Refining a helical minibinder against a ROK family protein

The site on this ROK family protein from Lactobacillus amylolyticus poses a problem of mixed chemistry. Greasy side chains in its N-terminal loop and on a short strand lie close to charged and polar groups, so a binder has to cover the former without burying the latter unpaired. Our 86-residue minibinder meets this surface with its second and third helices. All structures and binding effects described here come from computation, and none is an experimental finding.

Target sequence: MIVIFMKTDYLAIDVGGTNIKYGILDHSGILLFNDKVPSNCHCLDEFYQILDKIIRLNLKRIKGIAVSVPGKVDVRTGTVYFGGALPFLNGATIKKILENKYHILVGVENDGKSAALAELWLRITK

Starting binder: NPSPEDKATDGKLKKMRKELMRRERAALANPKNIPAAVAAFKAYFELAYARLVKRIRDAPKSERKRINAELAELFDFQEDFFKKMN

This is the structural model for those sequences.
């Protein structure tokens, strides 16, 4: 049987100390929808539970996820080596964990000056 | 306020949806008709997706949530169609 599932969009997640913001973008980086939830998490398990809710709602339509986190990231590996406002992120292998769980391309980045969902999206598609 | 081109696209989508439903019924009755139903679905989905994205681009920000819900329903329709054909 020919596979007919068409996934056309990207999910961008901007993790902040107060809110986790997210948006759905088309292939050109046009923001189709966005929302936010409180960053009410105190450990990696709670953090991944919040992300799971966001990701699962959109998994049918997305072909990639971009995650922006506070602090410092090794962008090659998608590993957080300094979590900033969210210290429990220290050492988190966010790219590997999410790619293994959802079987989807994941990019992880930090932006100390501003975190634009479209800008993060564009970085992961290069 | 849809342009004349947008109204033409909406009319084309209505016709394509009717043809898709006809081909879906034929495919459910006889598996040899599945390729024709899949082709009709792909054409419908591509145009419907493009039209919905244009509606989001043309709409005020306050309307994007509602239009995105329609876009999410299109992906639900795709999932349902795939399950019927497999």
């Amino acid at each position: 049987m020919i596979v007919i599932f068409m996934k056309t969009d990207y999910l961008a997640i901007d993790v902040g100390g107060t809110n986790i913001k997210y948006g759905i973008l088309d292939h050109s980086g046009i923001l189709l929808f966005n929302d936010k939830v409180p960053s009410n998490c105190h450990c990696l398990d709670e953090f991944y539970q919040i992300l799971d809710k966001i990701i699962r709602l959109n998994l049918k339509r997305i072909k990639g996820i971009a995650v922006s986190v506070p602090g410092k990231v090794d962008v090659r590996t998608g590993t957080v080596y300094f979590g900033g406002a969210l210290p429990f992120l220290n050492g988190a292998t966010i790219k590997k964990i999410l790619e293994n769980k959802y079987h989807i391309l994941v990019g992880v980045e930090n932006d100390g000056k501003s975190a634009a969902l479209a800008e993060l999206w564009l970085r992961i598609t290069k | 306020n849809p342009s004349p081109e947008d109204k033409a696209t909406d009319g084309k989508l209505k016709k394509m949806r009717k043809e898709l439903m006809r081909r879906e019924r034929a495919a459910l009755a006889n598996p040899k008709n599945i390729p024709a139903a899949v082709a009709a679905f792909k054409a419908y989905f591509e145009l419907a997706y493009a039209r919905l994205v244009k509606r989001i681009r043309d709409a005020p920000k306050s309307e994007r949530k509602r239009i995105n819900a329609e876009l999410a329903e299109l992906f639900d329709f795709q999932e349902d169609f795939f399950k019927k054909m497999n």

Each step mutates the current lead, the best design so far, and is judged against it. Mutated residues always belong to the binder, and their partners to the target.

Step 1 puts methionine in place of Val38, arginine in place of Lys65, aspartate in place of Phe75 and leucine in place of Phe82. Val38 has no steady partner, Lys65 rests on target Phe33, Phe75 on Lys60 and Arg61, and Phe82 on Ile4 and Phe5. The variant is a far poorer predicted binder, with no reliable pose from which to read contacts. Aspartate complements the basic pair in charge, but probably cannot cover their hydrocarbon stems as a ring does.

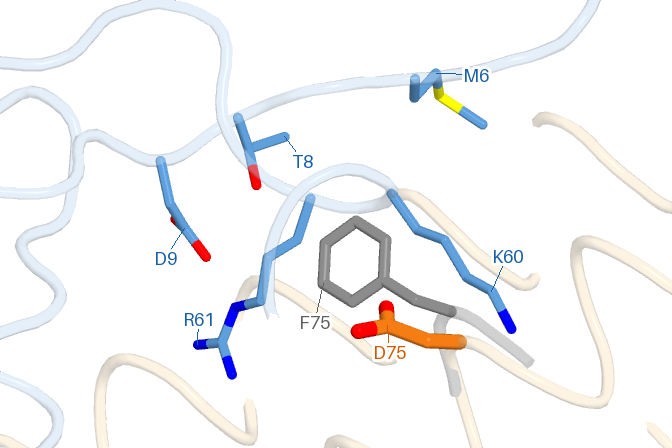
Aspartate in place of Phe75, overlaid on the lead's pose near target Lys60 and Arg61, with the old side chain gray, the new one orange and target residues blue. Here and below, any dashes link polar atoms that lie close in one sampled model; the discussion ignores those that don't recur across predictions.

Step 2 tries serine in place of Asn68 and methionine in place of Gln78. Asn68 touches target Phe33 and hydrogen-bonds to Arg61, while Gln78 lies against Phe5 and Met6 and bonds to the Met6 backbone. The modelled interface deteriorates sharply, leaving the placement uncertain. Serine may fall short of Arg61, and methionine cannot reproduce an amide's hydrogen bond.

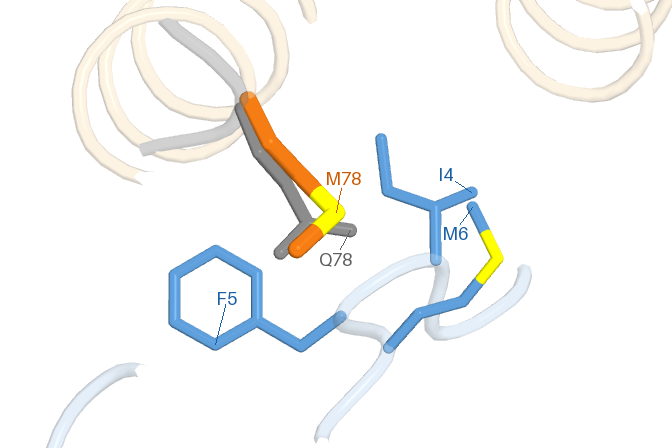
Methionine in place of Gln78, overlaid near target Phe5 and Met6.

Step 3 brings serine in place of Arg57, alanine in place of Lys61, proline in place of Glu79 and methionine in place of Phe82. Arg57 contacts target Ile30, Lys61 grazes Asn34, Glu79 touches Phe5 and forms a salt bridge with Lys60, and Phe82 covers Ile4 and Phe5. Predicted binding is much poorer, and no clear pose emerges. Proline is a natural suspect, since it interrupts a helix's backbone hydrogen bonding.

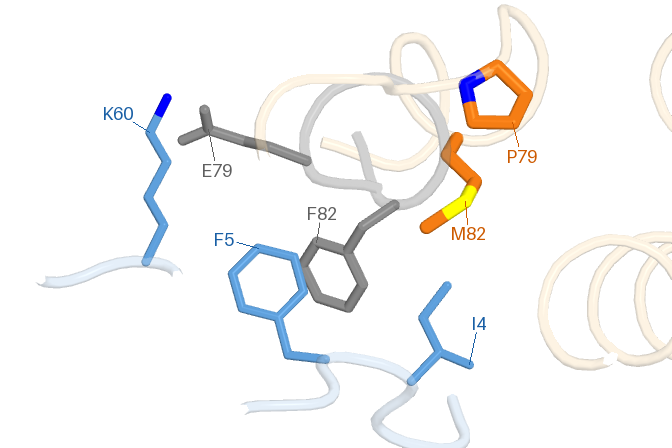
Methionine in place of Phe82 and proline in place of Glu79, overlaid near target Ile4, Phe5 and Lys60.

Step 4 has methionine in place of Val53, leucine in place of Phe75, phenylalanine in place of Gln78 and arginine in place of Glu79. Val53 sits on target Leu32, and the others span Phe5, Met6, Lys60 and Arg61. This is a far poorer predicted binder, without a dependable pose. Extra hydrophobic bulk at 78 may not repay the loss of a backbone hydrogen bond.

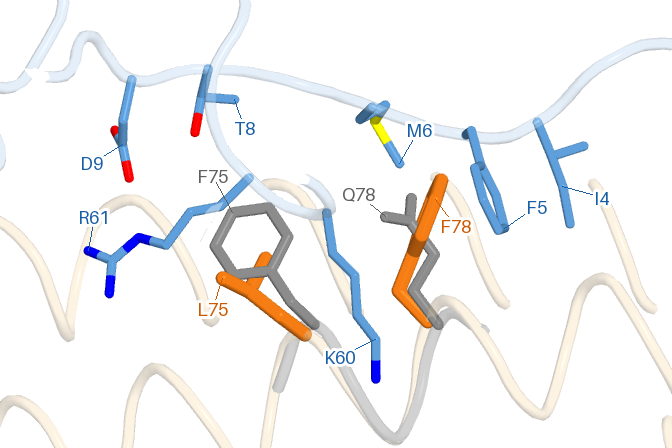
Phenylalanine in place of Gln78 and leucine in place of Phe75, overlaid near target Phe5, Met6, Lys60 and Arg61.

In step 5, alanine goes in place of Phe45, methionine in place of Ala72, glutamate in place of Phe75 and histidine in place of Phe82. Ala72 only brushes target Arg61, while the rings cover Met6, the Lys60 and Arg61 pair, and Ile4 and Phe5, respectively. The modelled interface deteriorates badly and loses definition, plausibly because so much nonpolar surface disappears at once.

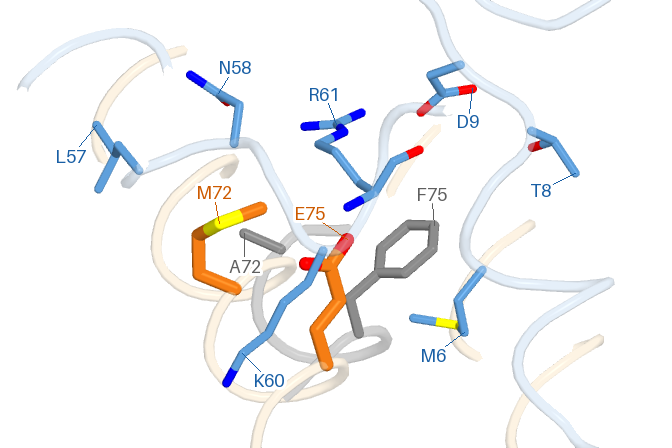
Glutamate in place of Phe75 and methionine in place of Ala72, near target Asn58, Lys60 and Arg61.

Step 6 places tyrosine in place of both Phe41 and Met85, phenylalanine in place of Arg64 and serine in place of Leu71. Phe41 contacts target Met6, Met85 skims Met1, Arg64 hydrogen-bonds to the Leu31 backbone, and Leu71 leans on Arg61. The result is a much poorer predicted binder with no settled position. Losing a hydrogen-bond donor at 64 or nonpolar cover at 71 could each contribute.

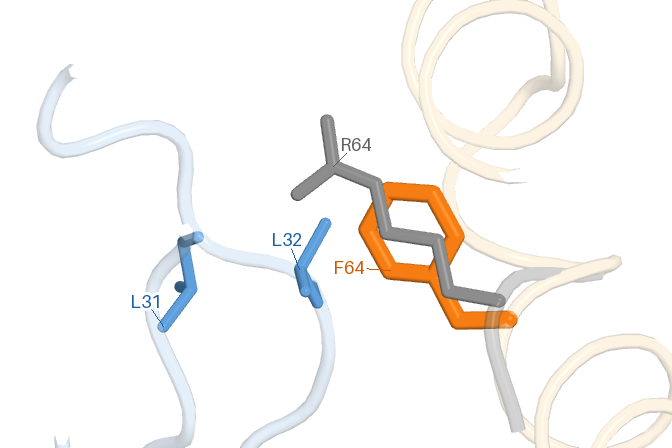
Phenylalanine in place of Arg64, overlaid near target Leu31 and Leu32.

Step 7 pairs tyrosine in place of Phe45 with aspartate in place of Gln78. Both original residues touch target Met6, and Gln78 also bonds to its backbone. The modelled interface deteriorates greatly and the pose is unresolved. Aspartate is shorter than glutamine and cannot donate a hydrogen bond, while tyrosine brings a hydroxyl to a greasy contact.

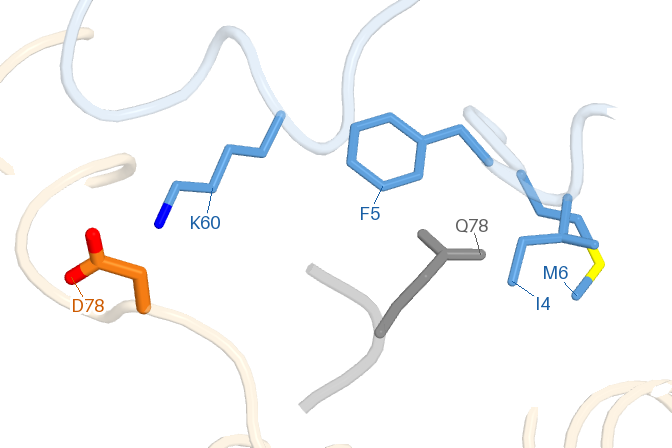
Aspartate in place of Gln78, overlaid near target Phe5 and Met6.

Step 8 uses tyrosine in place of Phe45, the neighbour of target Met6, together with glutamate in place of Asp76, the salt-bridge partner of Lys60. It is a far poorer predicted binder, lacking a credible pose. Both mutations are conservative, so the fit may be tight here. Tyrosine at 45 is common to this step and the previous one, but is never tested alone.

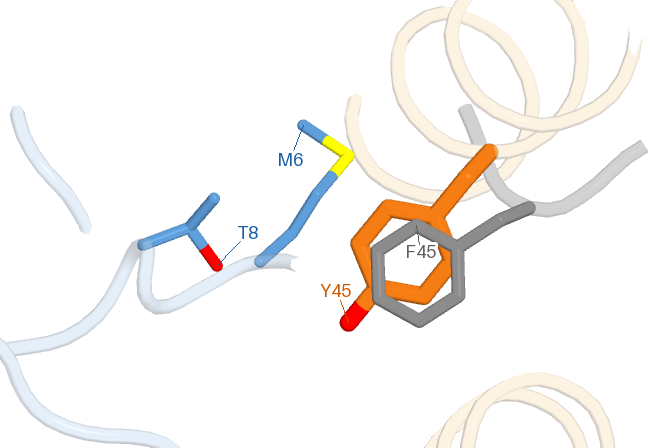
Tyrosine in place of Phe45, near target Met6 and Thr8.

Step 9 introduces aspartate in place of Asn1, glutamine in place of Ala72, lysine in place of Glu79 and tyrosine in place of Phe81. Asn1 and Phe81 have no steady partners, Ala72 brushes target Arg61, and Glu79 contacts Phe5 and pairs with Lys60. The modelled interface improves, and the variant becomes the current lead with all four mutations.

Gln72 now hydrogen-bonds to target Asn58 and Lys60 and lies against the latter. Lys79 gives up the salt bridge and only grazes Phe5, while Asp1 and Tyr81 make no lasting contact. Elsewhere, binder Phe45 gains contact with target Thr8 and Asp76 nestles against Lys60, although Tyr49 loses its hydrogen bond to Thr8. Glutamine reaching polar groups that alanine cannot is the likeliest explanation, but the gain belongs to the set.

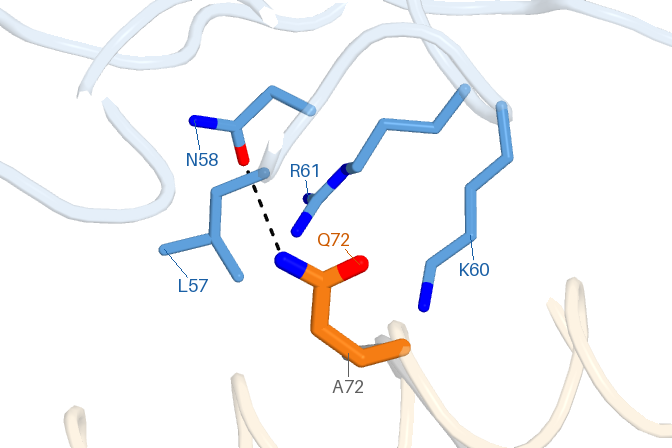
Glutamine in place of Ala72, near target Asn58, Lys60 and Arg61.

Step 10 tests leucine in place of Tyr49 and glutamate in place of Lys79. Tyr49 lies over target Thr8 and Asp9 and hydrogen-bonds to Asp9, whereas Lys79 hardly reaches Phe5. Predicted binding is far poorer, with no trustworthy pose. Since the starting design accommodates glutamate at 79, suspicion falls on the loss of tyrosine's ring and hydroxyl.

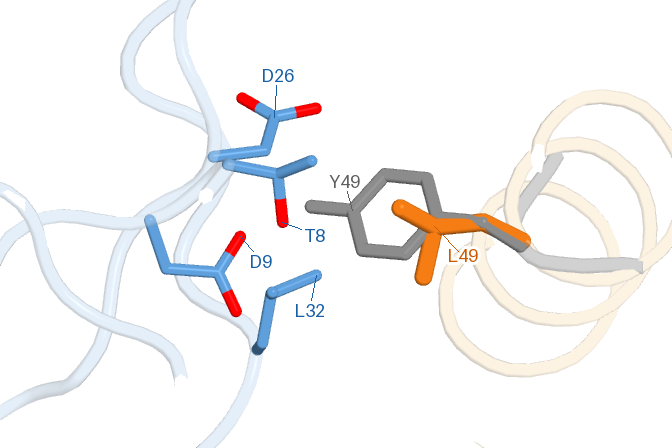
Leucine in place of Tyr49, overlaid near target Thr8 and Asp9.

Step 11 sets tyrosine in place of Gln72 and isoleucine in place of Gln78. The first glutamine bonds to target Asn58 and Lys60, the second to the Met6 backbone. The modelled interface deteriorates steeply and the binder's position becomes unclear. A rigid ring probably cannot mimic a flexible amide, and isoleucine's side chain offers no polar group.

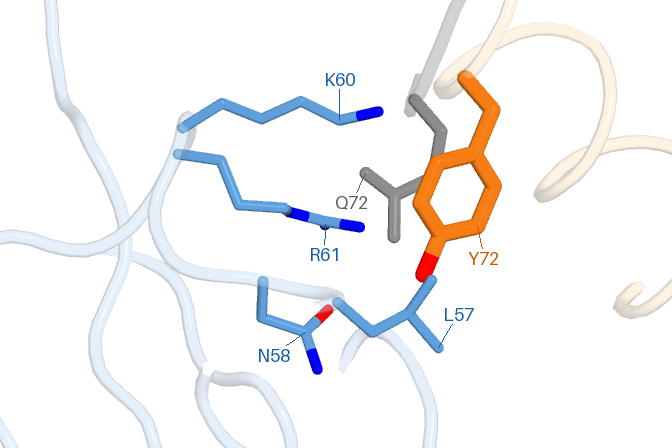
Tyrosine in place of Gln72, overlaid near target Asn58 and Lys60.

Step 12 combines alanine in place of Val53, which touches target Leu32, with lysine in place of Gln78, which engages Phe5 and Met6. This makes a much poorer predicted binder of uncertain pose. Alanine may leave a gap, and lysine, though a hydrogen-bond donor, differs from glutamine in reach and charge.

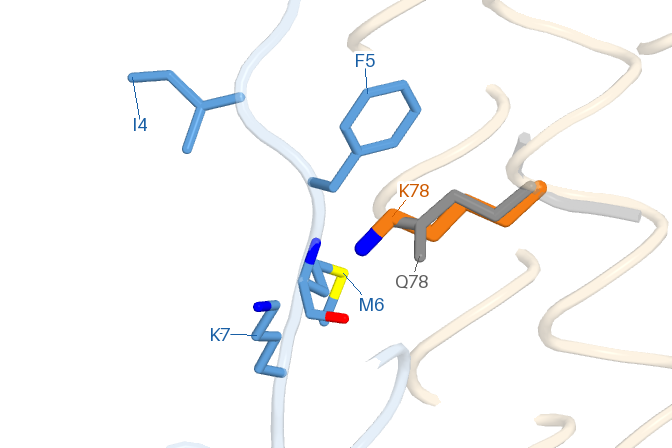
Lysine in place of Gln78, overlaid near target Phe5, Met6 and Lys7.

Step 13 takes arginine in place of Lys65 and histidine in place of Asn68. Both old residues rest on target Phe33, and Asn68 also bonds to Arg61. The modelled interface deteriorates severely, giving no firm contacts. Histidine's ring may fit poorly where a small amide sits, although the two mutations cannot be separated here.

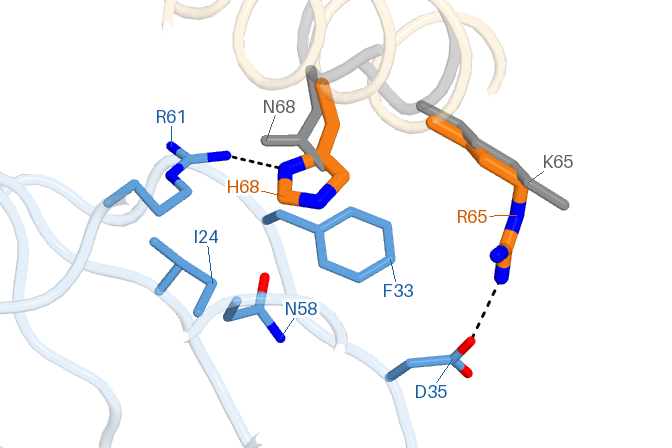
Histidine in place of Asn68 and arginine in place of Lys65, near target Phe33, Asp35 and Arg61.

Step 14 has lysine in place of Glu46, tyrosine in place of Arg57, tryptophan in place of Phe75 and leucine in place of Phe82. Glu46 lacks a steady partner, Arg57 meets target Ile30, Phe75 covers Lys60 and Arg61, and Phe82 now lies on Val3 and Phe5. The variant is a far poorer predicted binder and finds no convincing pose. Position 75 may depend on shape as well as aromatic character.

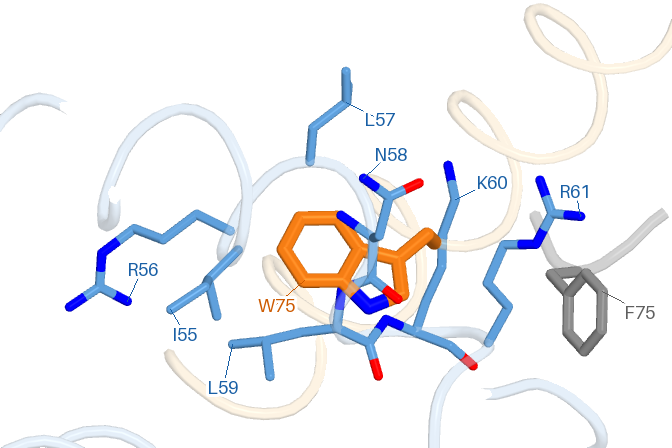
Tryptophan in place of Phe75, overlaid near target Lys60 and Arg61.

Step 15 puts lysine in place of Tyr49, the partner of target Thr8 and Asp9, and aspartate in place of Val53, beside Leu32. The modelled interface deteriorates heavily, with no secure placement. Lysine could in principle pair with Asp9, but it lacks the flat ring, and a carboxylate against leucine is likely to be costly.

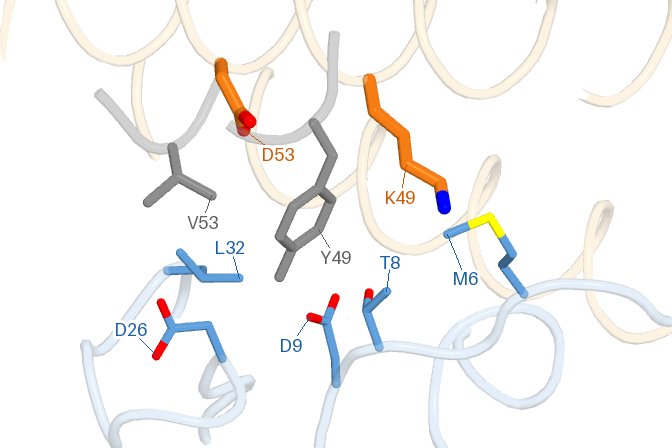
Lysine in place of Tyr49 and aspartate in place of Val53, overlaid near target Asp9 and Leu32.

Step 16 tries threonine in place of Phe45, serine in place of Tyr49 and tryptophan in place of both Val53 and Asn68. In that order, the old residues touch target Met6 and Thr8, Thr8 and Asp9, Leu32, and Phe33 and Arg61. Predicted binding is much poorer and the pose indeterminate. Shrinking large side chains while enlarging small ones probably spoils the match of surfaces.

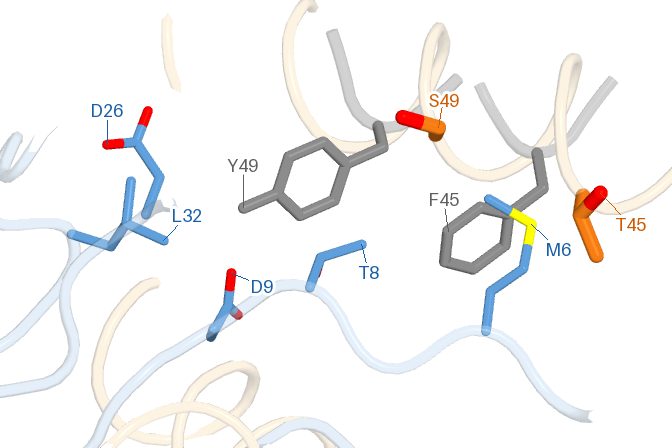
Serine in place of Tyr49 and threonine in place of Phe45, overlaid near target Met6, Thr8 and Asp9.

Step 17 brings arginine in place of Lys65, which rests on target Phe33, and isoleucine in place of Phe82, which covers Val3 and Phe5. The variant is a far better predicted binder, and both mutations pass into the current lead.

Arg65 keeps the Phe33 contact and adds a salt bridge to target Asp35. Ile82 retains both partners, and binder Asn86 now settles on target Val3 and hydrogen-bonds to its backbone. Arginine's broad guanidinium suits a carboxylate, and the smaller isoleucine may let the binder's tail approach more closely. Neither can take sole credit. Arginine at 65 also appears in steps 1 and 13, a reminder that a rejected combination can contain a usable mutation.

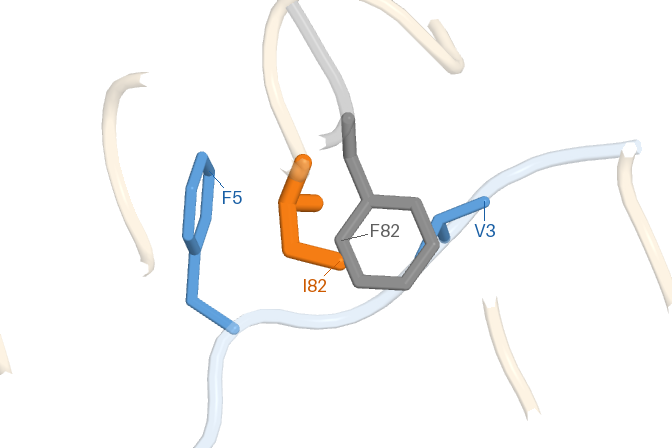
Isoleucine in place of Phe82, near target Val3 and Phe5.

Step 18 introduces aspartate in place of Ser3, serine in place of Asn68, tyrosine in place of Phe75 and methionine in place of Gln78. Ser3 has no steady partner, Asn68 bonds to target Arg61, Phe75 covers Lys60 and Arg61, and Gln78 bonds to the Met6 backbone. The modelled interface deteriorates sharply and no pose is well supported. As in step 2, removing both amides may be enough to explain it.

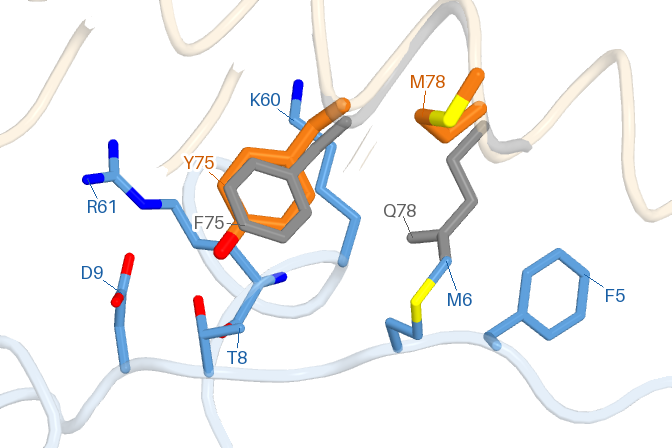
Tyrosine in place of Phe75 and methionine in place of Gln78, overlaid near target Phe5, Met6, Lys60 and Arg61.

The best design is therefore that of step 17, carrying Asp1, Arg65, Gln72, Lys79, Tyr81 and Ile82. It is a far better predicted binder than the start, with a confidently modelled interface.

Final binder: DPSPEDKATDGKLKKMRKELMRRERAALANPKNIPAAVAAFKAYFELAYARLVKRIRDAPKSERRRINAELQELFDFQKDYIKKMN

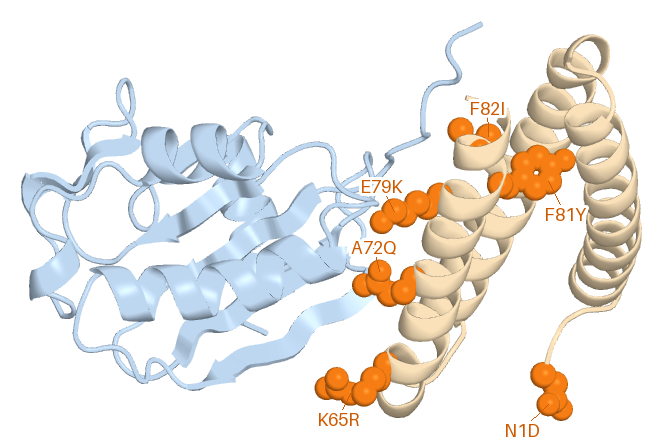
The final complex, with the target pale blue, the binder pale orange and side chains that differ from the start as orange spheres.

For this target, the predictions favor nonpolar cover edged with well-placed polar groups. Binder Phe41 and Phe45 cover target Met6, Ile82 meets Val3 and Phe5, Val53 and Ile56 sit on Leu32, and Phe75 lies across Lys60 and Arg61. Among polar contacts, they favor tyrosine at 49 for target Asp9, arginine at 65 for Asp35 and aspartate at 76 for Lys60. Amides suit position 68 for Arg61, 72 for Asn58 and Lys60, and 78 for the Met6 backbone. The predictions argue against charges on greasy contacts and proline within the third helix. Every variant altering position 45, 49, 53, 68, 75 or 78 is a far poorer predicted binder, so these residues are best kept, bearing in mind that none is tested singly.